Researcher: The target is an oxidoreductase FAD/NAD(P)-binding domain-containing protein from diatoms (Bacillariophyta), possibly just one domain of it.

Target sequence: MHVTQADVDVLVPTLLVFGARIEGDLLCRNILDEWVAKYPDRFKAHYILSDAAPEGWEESGHSTGFVGKKLFEEVLYPAGDHVYNLMCGPPVMLERGCTPNLKALDHKESNIFSF

Starting minibinder, 77 residues: MSRRRRLEDVRLTFILDVSGPPANPELTDEEVRERMREIVGGEEPSPMDELLLIIAREWLRGNPPFRLDENLRIVPA

Predicted complex (target, then binder):
């Protein structure tokens, strides 16, 4: 599988925050890790596991627990007029874990999208 | 650099969580694409944005078999 350098040069910097219960639920992991390794100035991925994580998980730069304010403070871009947050997940996570914490970190409500 | 209006100032974060059932199980591919188009100012999503949308959609649909080809398109496993 190949993403060309020309494809990367037109991408805006993108962060993926990807939560799951266990490591095996992180879909397309090999492709995502390949993109992080090949295109670090355009793509980063941060994984967070709620139920179980392998040894060395946090030493590899990832997290355990749930999506919430602590994680956002550590990994999100600072708020700004053109900083967008796109969300997909369980309703309680979106309504309680994400939107209130994004607003508390000064992200504009008009730049927050749920799918 | 906080007030630039050009695409060089755009930053995207996808927050995808698959630990439980999704909020919008009926969301169609076109609805997701339209929201992305609004964000990027009318341009088609990049291949990277498209993959992230595909991951979110497959989660909503219950993890059907698929793989990505060399052009990052979904093909049958």
């Amino acid at each position: 599988m190949h993403v060309t350098q020309a494809d990367v040069d037109v991408l805006v910097p993108t962060l993926l925050v990807f939560g799951a219960r266990i490591e095996g639920d992180l879909l397309c992991r090999n492709i995502l890790d390949e993109w992080v390794a090949k295109y670090p100035d355009r793509f980063k991925a941060h994984y967070i596991l709620s139920d179980a994580a392998p040894e060395g998980w946090e030493e590899s730069g990832h997290s355990t627990g749930f999506v919430g304010k602590k994680l956002f403070e550590e990994v999100l871009y600072p708020a700004g007029d053109h900083v967008y947050n796109l969300m997909c997940g369980p309703p309680v996570m979106l309504e309680r874990g994400c939107t209130p914490n994004l607003k508390a970190l000064d992200h504009k409500e008009s730049n927050i999208f749920s799918f | 650099m906080s007030r630039r209006r050009r695409l060089e100032d755009v930053r995207l974060t996808f927050i995808l969580d698959v630990s439980g059932p999704p909020a919008n199980p009926e969301l169609t591919d076109e609805e997701v694409r339209e929201r992305m188009r609004e964000i990027v100012g009318g341009e088609e999503p990049s291949p990277m944005d498209e993959l992230l949308l595909i991951i979110a959609r497959e989660w909503l649909r219950g993890n059907p078999p698929f793989r990505l080809d060399e052009n990052l398109r979904i093909v049958p496993a």

How does it sit?

Modeller: Binder residues 11 to 17 form a strand that hydrogen-bonds between two target strands, around Leu15 and Leu86. A binder helix carrying Met48, Leu51 and Ile55 covers the target's Trp35 and Cys28. All structures and binding effects here are predicted, not measured. Each mutant is compared with the parent, the best design so far.

Researcher: What does Arg35Ala/Leu51Val do?

Modeller: The predicted effect is neutral, so the parent stays. Ala35 only grazes the target's Phe115, where arginine packed, and Val51 still meets the target's Trp35. Neither longer side chain seems essential.

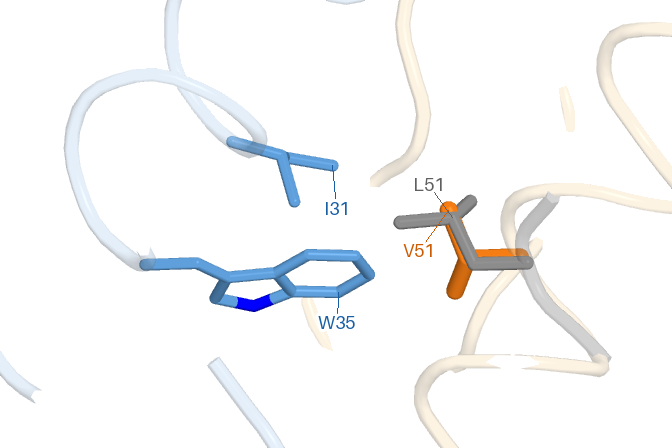
Leu51Val with target Ile31 and Trp35; close-ups show old side chains gray, new ones orange and target residues blue. Dashes in these pictures mark polar contacts in a single prediction; the discussion ignores those that don't recur across predictions.

Researcher: And Phe14Tyr/Met48Tyr/Leu68Tyr?

Modeller: Computed binding holds level, though the pose shifts. Tyr14 keeps phenylalanine's contacts with target Thr14 and Leu86. Tyr48 additionally reaches target Val3, while Tyr68 loses target Ile31, so gain and loss may cancel.

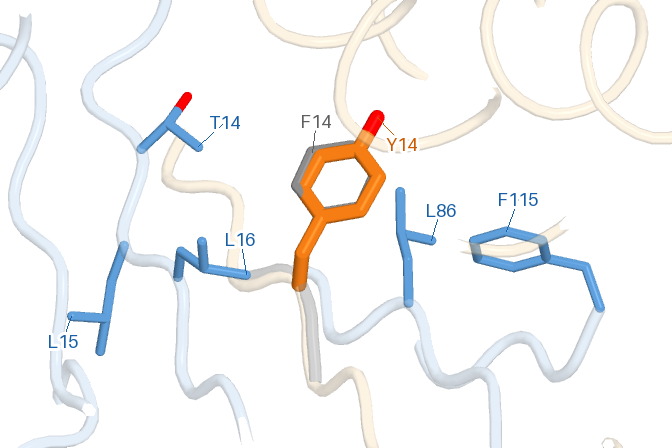
Phe14Tyr with target Thr14, Leu15, Leu16, Leu86 and Phe115.

Researcher: What about Val18Thr/Val32Ala?

Modeller: The modelled interface is about as good as before. Thr18 lets go of target Ala20 but keeps Phe18 and the backbone bond to Gly19. Binder residue 32 just brushes target Phe115 either way.

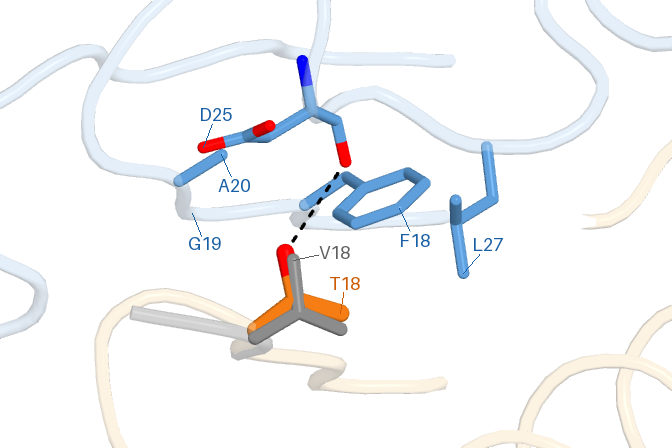
Val18Thr with target Phe18, Gly19, Ala20, Asp25 and Leu27.

Researcher: Ile15Asn/Pro21Gly?

Modeller: This is expected to be a weaker binder, with no reliable placement. Ile15 lay against target Phe72 and Met87, a greasy site that probably suits an amide poorly. Pro21 made little contact, but glycine could loosen its loop.

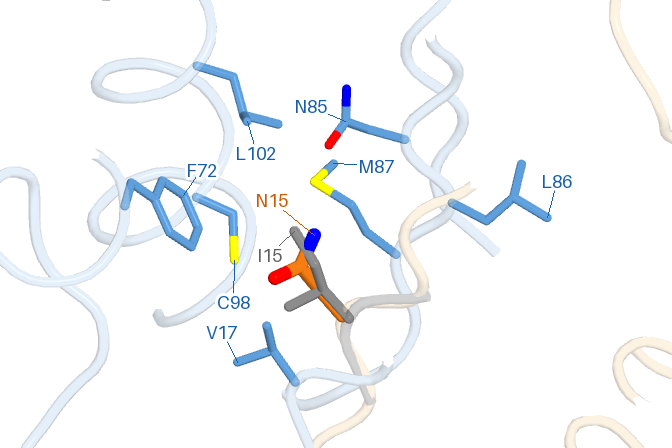
Ile15Asn with target Val17, Phe72, Met87 and Leu102.

Researcher: How does Gly20Met/Leu52Asn/Glu70Ile fare?

Modeller: Computed binding goes down, and the binder shifts. Met20 settles on target Pro90, but Asn52 loses leucine's contact with target Leu16, plausibly the costly change. Binder residue 70 contributes little in either form.

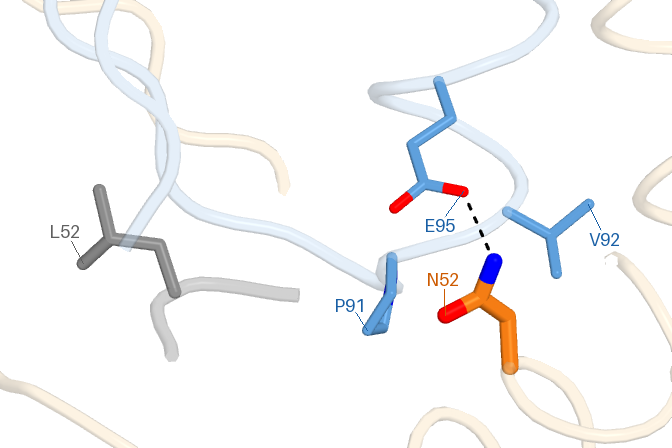
Leu52Asn with target Pro91, Val92 and Glu95, the old binder overlaid on the new pose.

Researcher: And Val10Tyr/Thr13Val?

Modeller: There is no real change in predicted binding. Tyr10 adds target His82, and Val13 adds target Tyr77 and Asn85 while keeping its backbone bonds. The extra contacts bring no evident benefit.

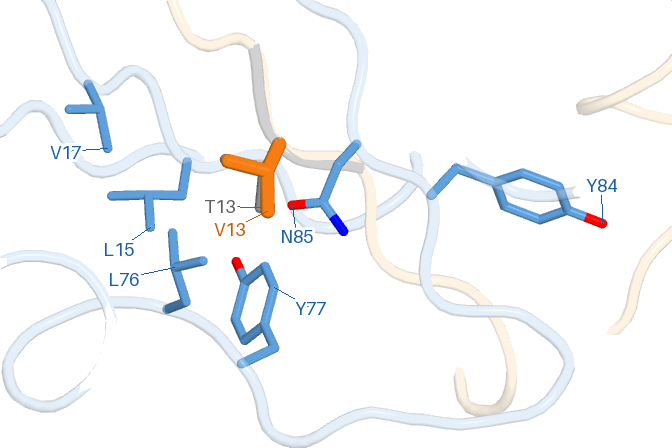
Thr13Val with target Leu15, Tyr77, Tyr84 and Asn85.

Researcher: What happens with Ala23Ile/Glu70Asn?

Modeller: The predicted effect is negligible. Ile23 stays on target Pro91 but drops alanine's backbone bond to Gly89, which thus looks dispensable. Asn70 merely skims the target's N-terminus.

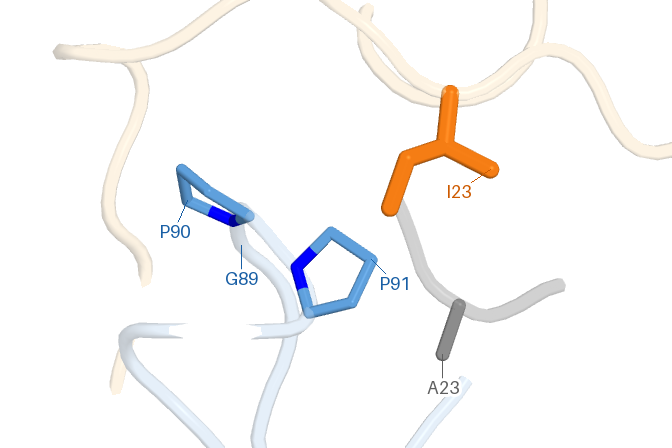
Ala23Ile with target Gly89, Pro90 and Pro91, the old binder overlaid on the new pose.

Researcher: Val18Ile/Val40Leu?

Modeller: The modelled interface improves, and this mutant becomes the parent. Ile18 keeps valine's contacts and extends to target Leu27. Leu40 reaches target Val12, where valine had no stable partner. Each swap adds a carbon near a hydrophobic surface, so either could be responsible.

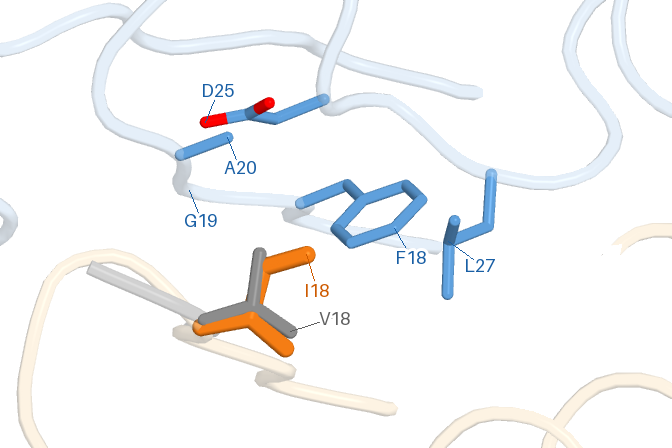
Val18Ile with target Phe18, Gly19, Ala20, Asp25 and Leu27.

Researcher: What does Arg11Ser/Asp17His do to that parent?

Modeller: The predicted effect is negative. Ser11 keeps the backbone bonds but loses target Val83, and His17 trades target Pro90 for Ala20. Thinner packing at the strand's start or a poorer fit at its end could explain it.

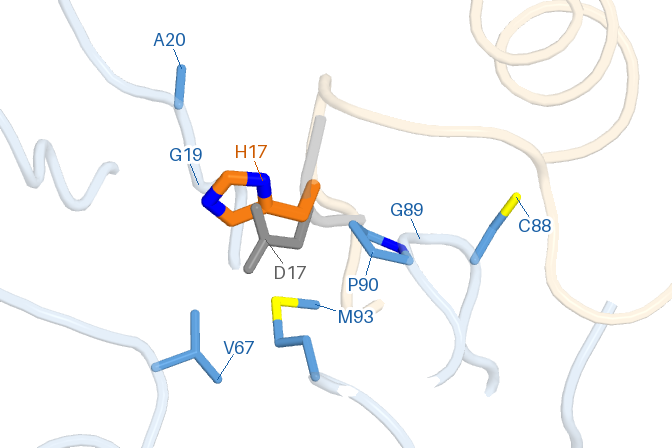
Asp17His with target Gly19, Ala20, Pro90 and Met93.

Researcher: And Phe14Val/Ile15Leu?

Modeller: The modelled interface deteriorates. Val14 touches target Leu16 but gives up Thr14, Leu86 and Phe115, while Leu15 retains its contacts and adds target Val17 and Cys98. Losing the ring seems the likelier cause, although leucine is also less suited to strands than isoleucine.

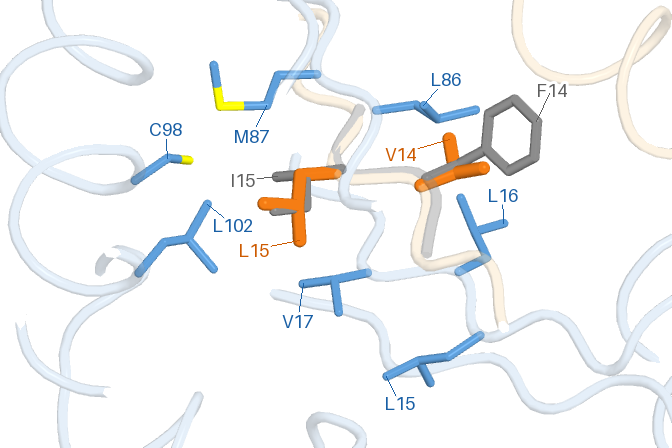
Phe14Val/Ile15Leu with target Leu16, Val17, Leu86, Met87 and Cys98.

Researcher: How about Ala23Phe/Val32Phe?

Modeller: Down goes computed binding. Phe23 spreads from target Pro91 to Gly89 and Pro90, and Phe32 adds target Leu86. However, the binder's Phe14 loses target Phe115, so the new rings may crowd existing packing.

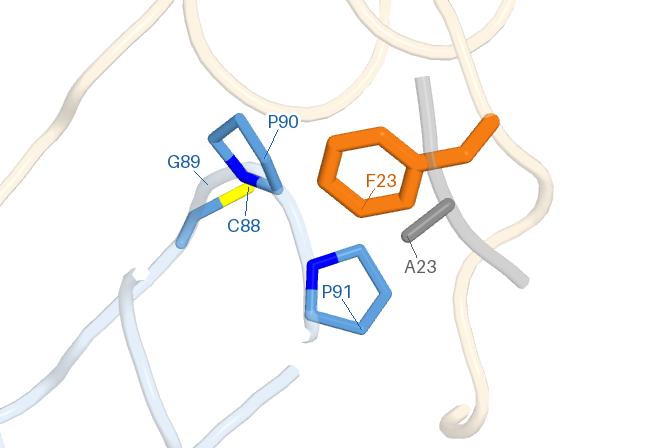
Ala23Phe with target Cys88, Gly89, Pro90 and Pro91.

Researcher: Arg11Pro/Leu51Ala?

Modeller: This is expected to be a stronger binder, and it takes over as parent. Pro11 packs against target Val12, Tyr77 and Val83 but forfeits the backbone bonds to His82 and Tyr84. Ala51 keeps only target Trp35, losing Cys28 and Ile31. These contacts don't explain the gain, though the binder's Ile15 now reaches target Leu102.

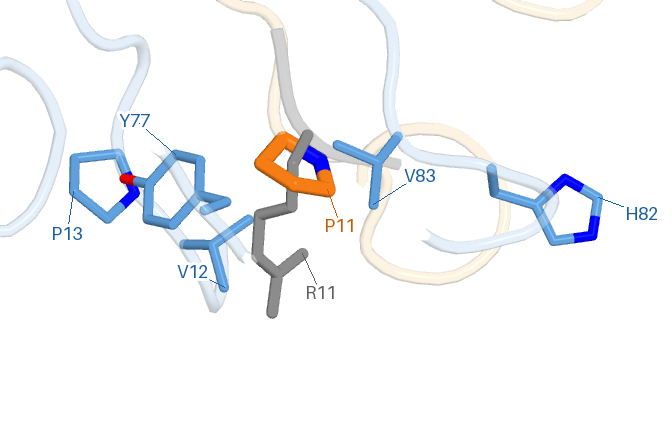
Arg11Pro with target Val12, Pro13, Tyr77, His82 and Val83.

Researcher: What comes of Ile15Ala/Val32Glu/Met36Gln?

Modeller: The predicted effect is strongly negative, leaving no trustworthy pose. In the parent, Ile15 contacts target Phe72, Met87 and Leu102, Val32 meets target Phe115, and Met36 meets target Leu86. Shrinking the first and making the others polar probably strips away too much hydrophobic packing.

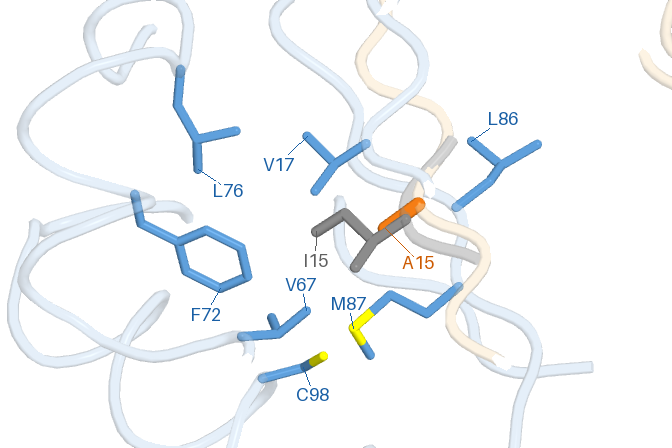
Ile15Ala with target Val17, Phe72, Leu76 and Met87.

Researcher: And Arg6Glu/Leu12Val/Leu72Tyr?

Modeller: A weaker binder is expected. Val12 gains a backbone bond to target Pro13 but no longer reaches Leu86, and Tyr72 leaves target Trp35. Binder residue 6 has no lasting contact either way, so the lost leucine packing is the likelier cause.

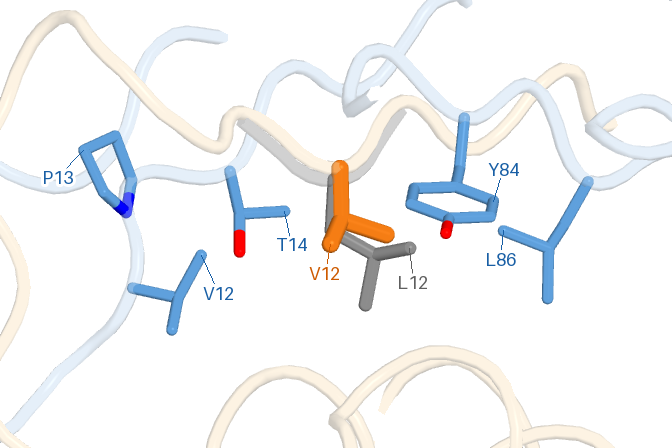
Leu12Val with target Val12, Pro13, Tyr84 and Leu86.

Researcher: What about Pro11Arg/Met48Ile/Pro64Ala?

Modeller: Computed binding goes up, making this the parent. Arg11 restores the backbone bonds to target His82 and Tyr84, as fits a residue with the amide hydrogen proline lacks. Ile48 exchanges target Tyr39 and Arg42 for the more hydrophobic Val3 and Leu11, keeping Trp35 and Phe43. Ala64 newly meets target Leu27. Any of them might help.

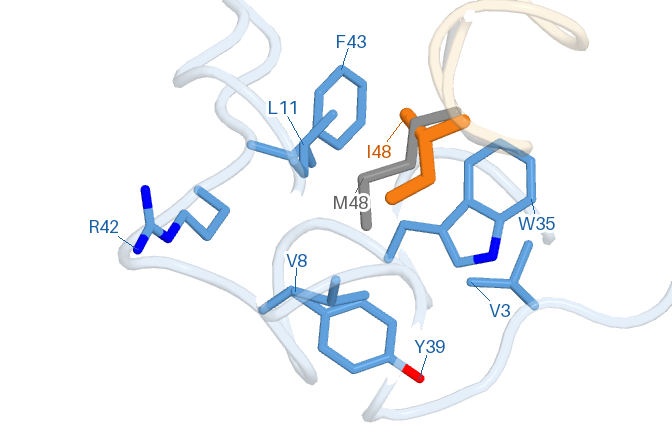
Met48Ile with target Val3, Leu11, Trp35, Tyr39, Arg42 and Phe43.

Researcher: Arg11Phe/Leu16Phe?

Modeller: Predicted binding stays about the same. Phe11 reproduces arginine's contacts, suggesting that the charge is unnecessary. Phe16 keeps target Phe18 and Cys88 and adds the target's Leu16, so a ring appears to fit.

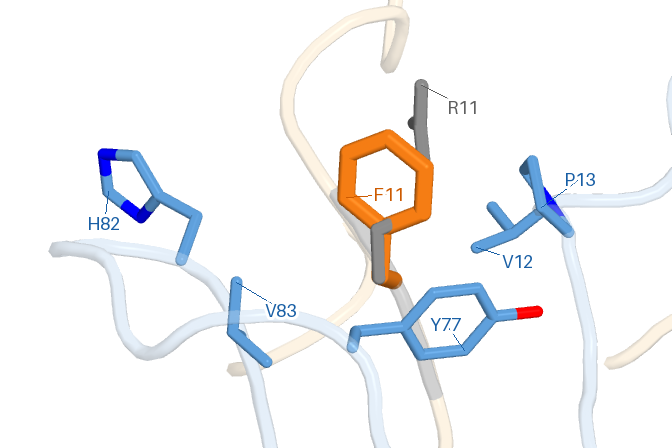
Arg11Phe with target Pro13, Tyr77, His82 and Val83.

Researcher: And Phe14Tyr/Leu16Phe/Pro65Asn?

Modeller: The modelled interface neither improves nor deteriorates appreciably. Tyr14 preserves phenylalanine's contacts, Phe16 again adds target Leu16, and binder residue 65 still only brushes target Leu27. Both strand positions seem to accept aromatics.

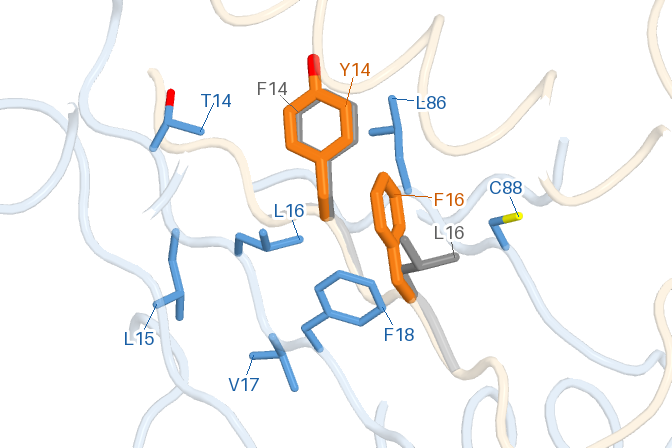
Phe14Tyr/Leu16Phe with target Thr14, Leu16, Phe18, Leu86 and Cys88.

Researcher: What does Leu7Ile/Leu16Asp/Asp17Glu do?

Modeller: Computed binding falls sharply, and the pose moves. Asp16 loses the packing on target Phe18 and Cys88 and the backbone bonds to Val17 and Gly19. Glu17 forms a salt bridge with target Arg21, but sits near the like-charged Asp25 and loses its backbone bond to Cys88. Ile7 stays peripheral. A charge at hydrophobic position 16 probably unzips the strand.

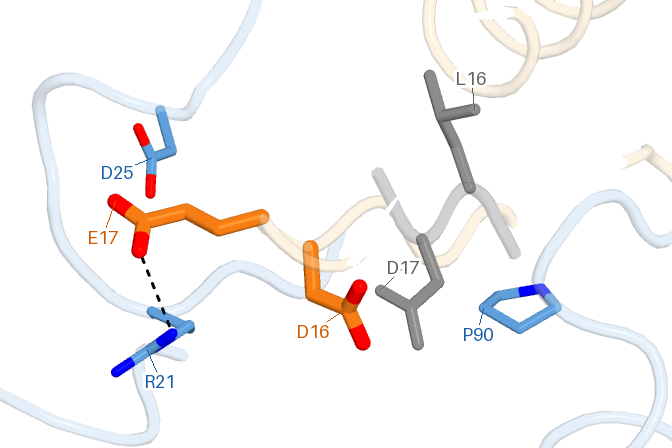
Leu16Asp/Asp17Glu with target Arg21, Asp25 and Pro90, the old binder overlaid on the new pose.

Researcher: Which design is best overall?

Modeller: The one carrying Val18Ile/Val40Leu/Met48Ile/Leu51Ala/Pro64Ala, with Arg11 restored. It is predicted to bind far better than the start, with a confidently modelled interface.

Final sequence: MSRRRRLEDVRLTFILDISGPPANPELTDEEVRERMREILGGEEPSPIDEALLIIAREWLRGNAPFRLDENLRIVPA

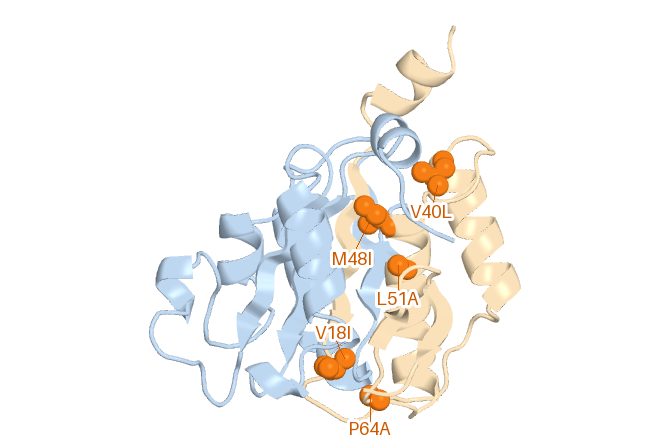
The final complex, target pale blue and binder pale orange, with side chains that differ from the start as orange spheres.

Researcher: So what does this target want from a binder?

Modeller: The predictions favor a strand at binder positions 11 to 17, bonded to the target on both edges and carrying hydrophobic side chains. That means leucine at 12, phenylalanine or tyrosine at 14, isoleucine at 15 facing target Phe72 and Met87, and leucine or phenylalanine at 16 against target Phe18. Position 11 accepts arginine or phenylalanine, and aspartate is the safest choice at 17.

Around the strand, they favor isoleucine at 18 beside target Leu27, isoleucine at 48 near target Trp35 and Phe43, and nonpolar residues at 36, 40 and 52. Alanine suffices at 51 and 64.

They disfavor small or polar residues at 15, valine at 12 or 14, a charge at 16, polar swaps at 32, 36 or 52, and rings at 23 and 32 together. Because the swaps come in groups, each single-position preference is an inference.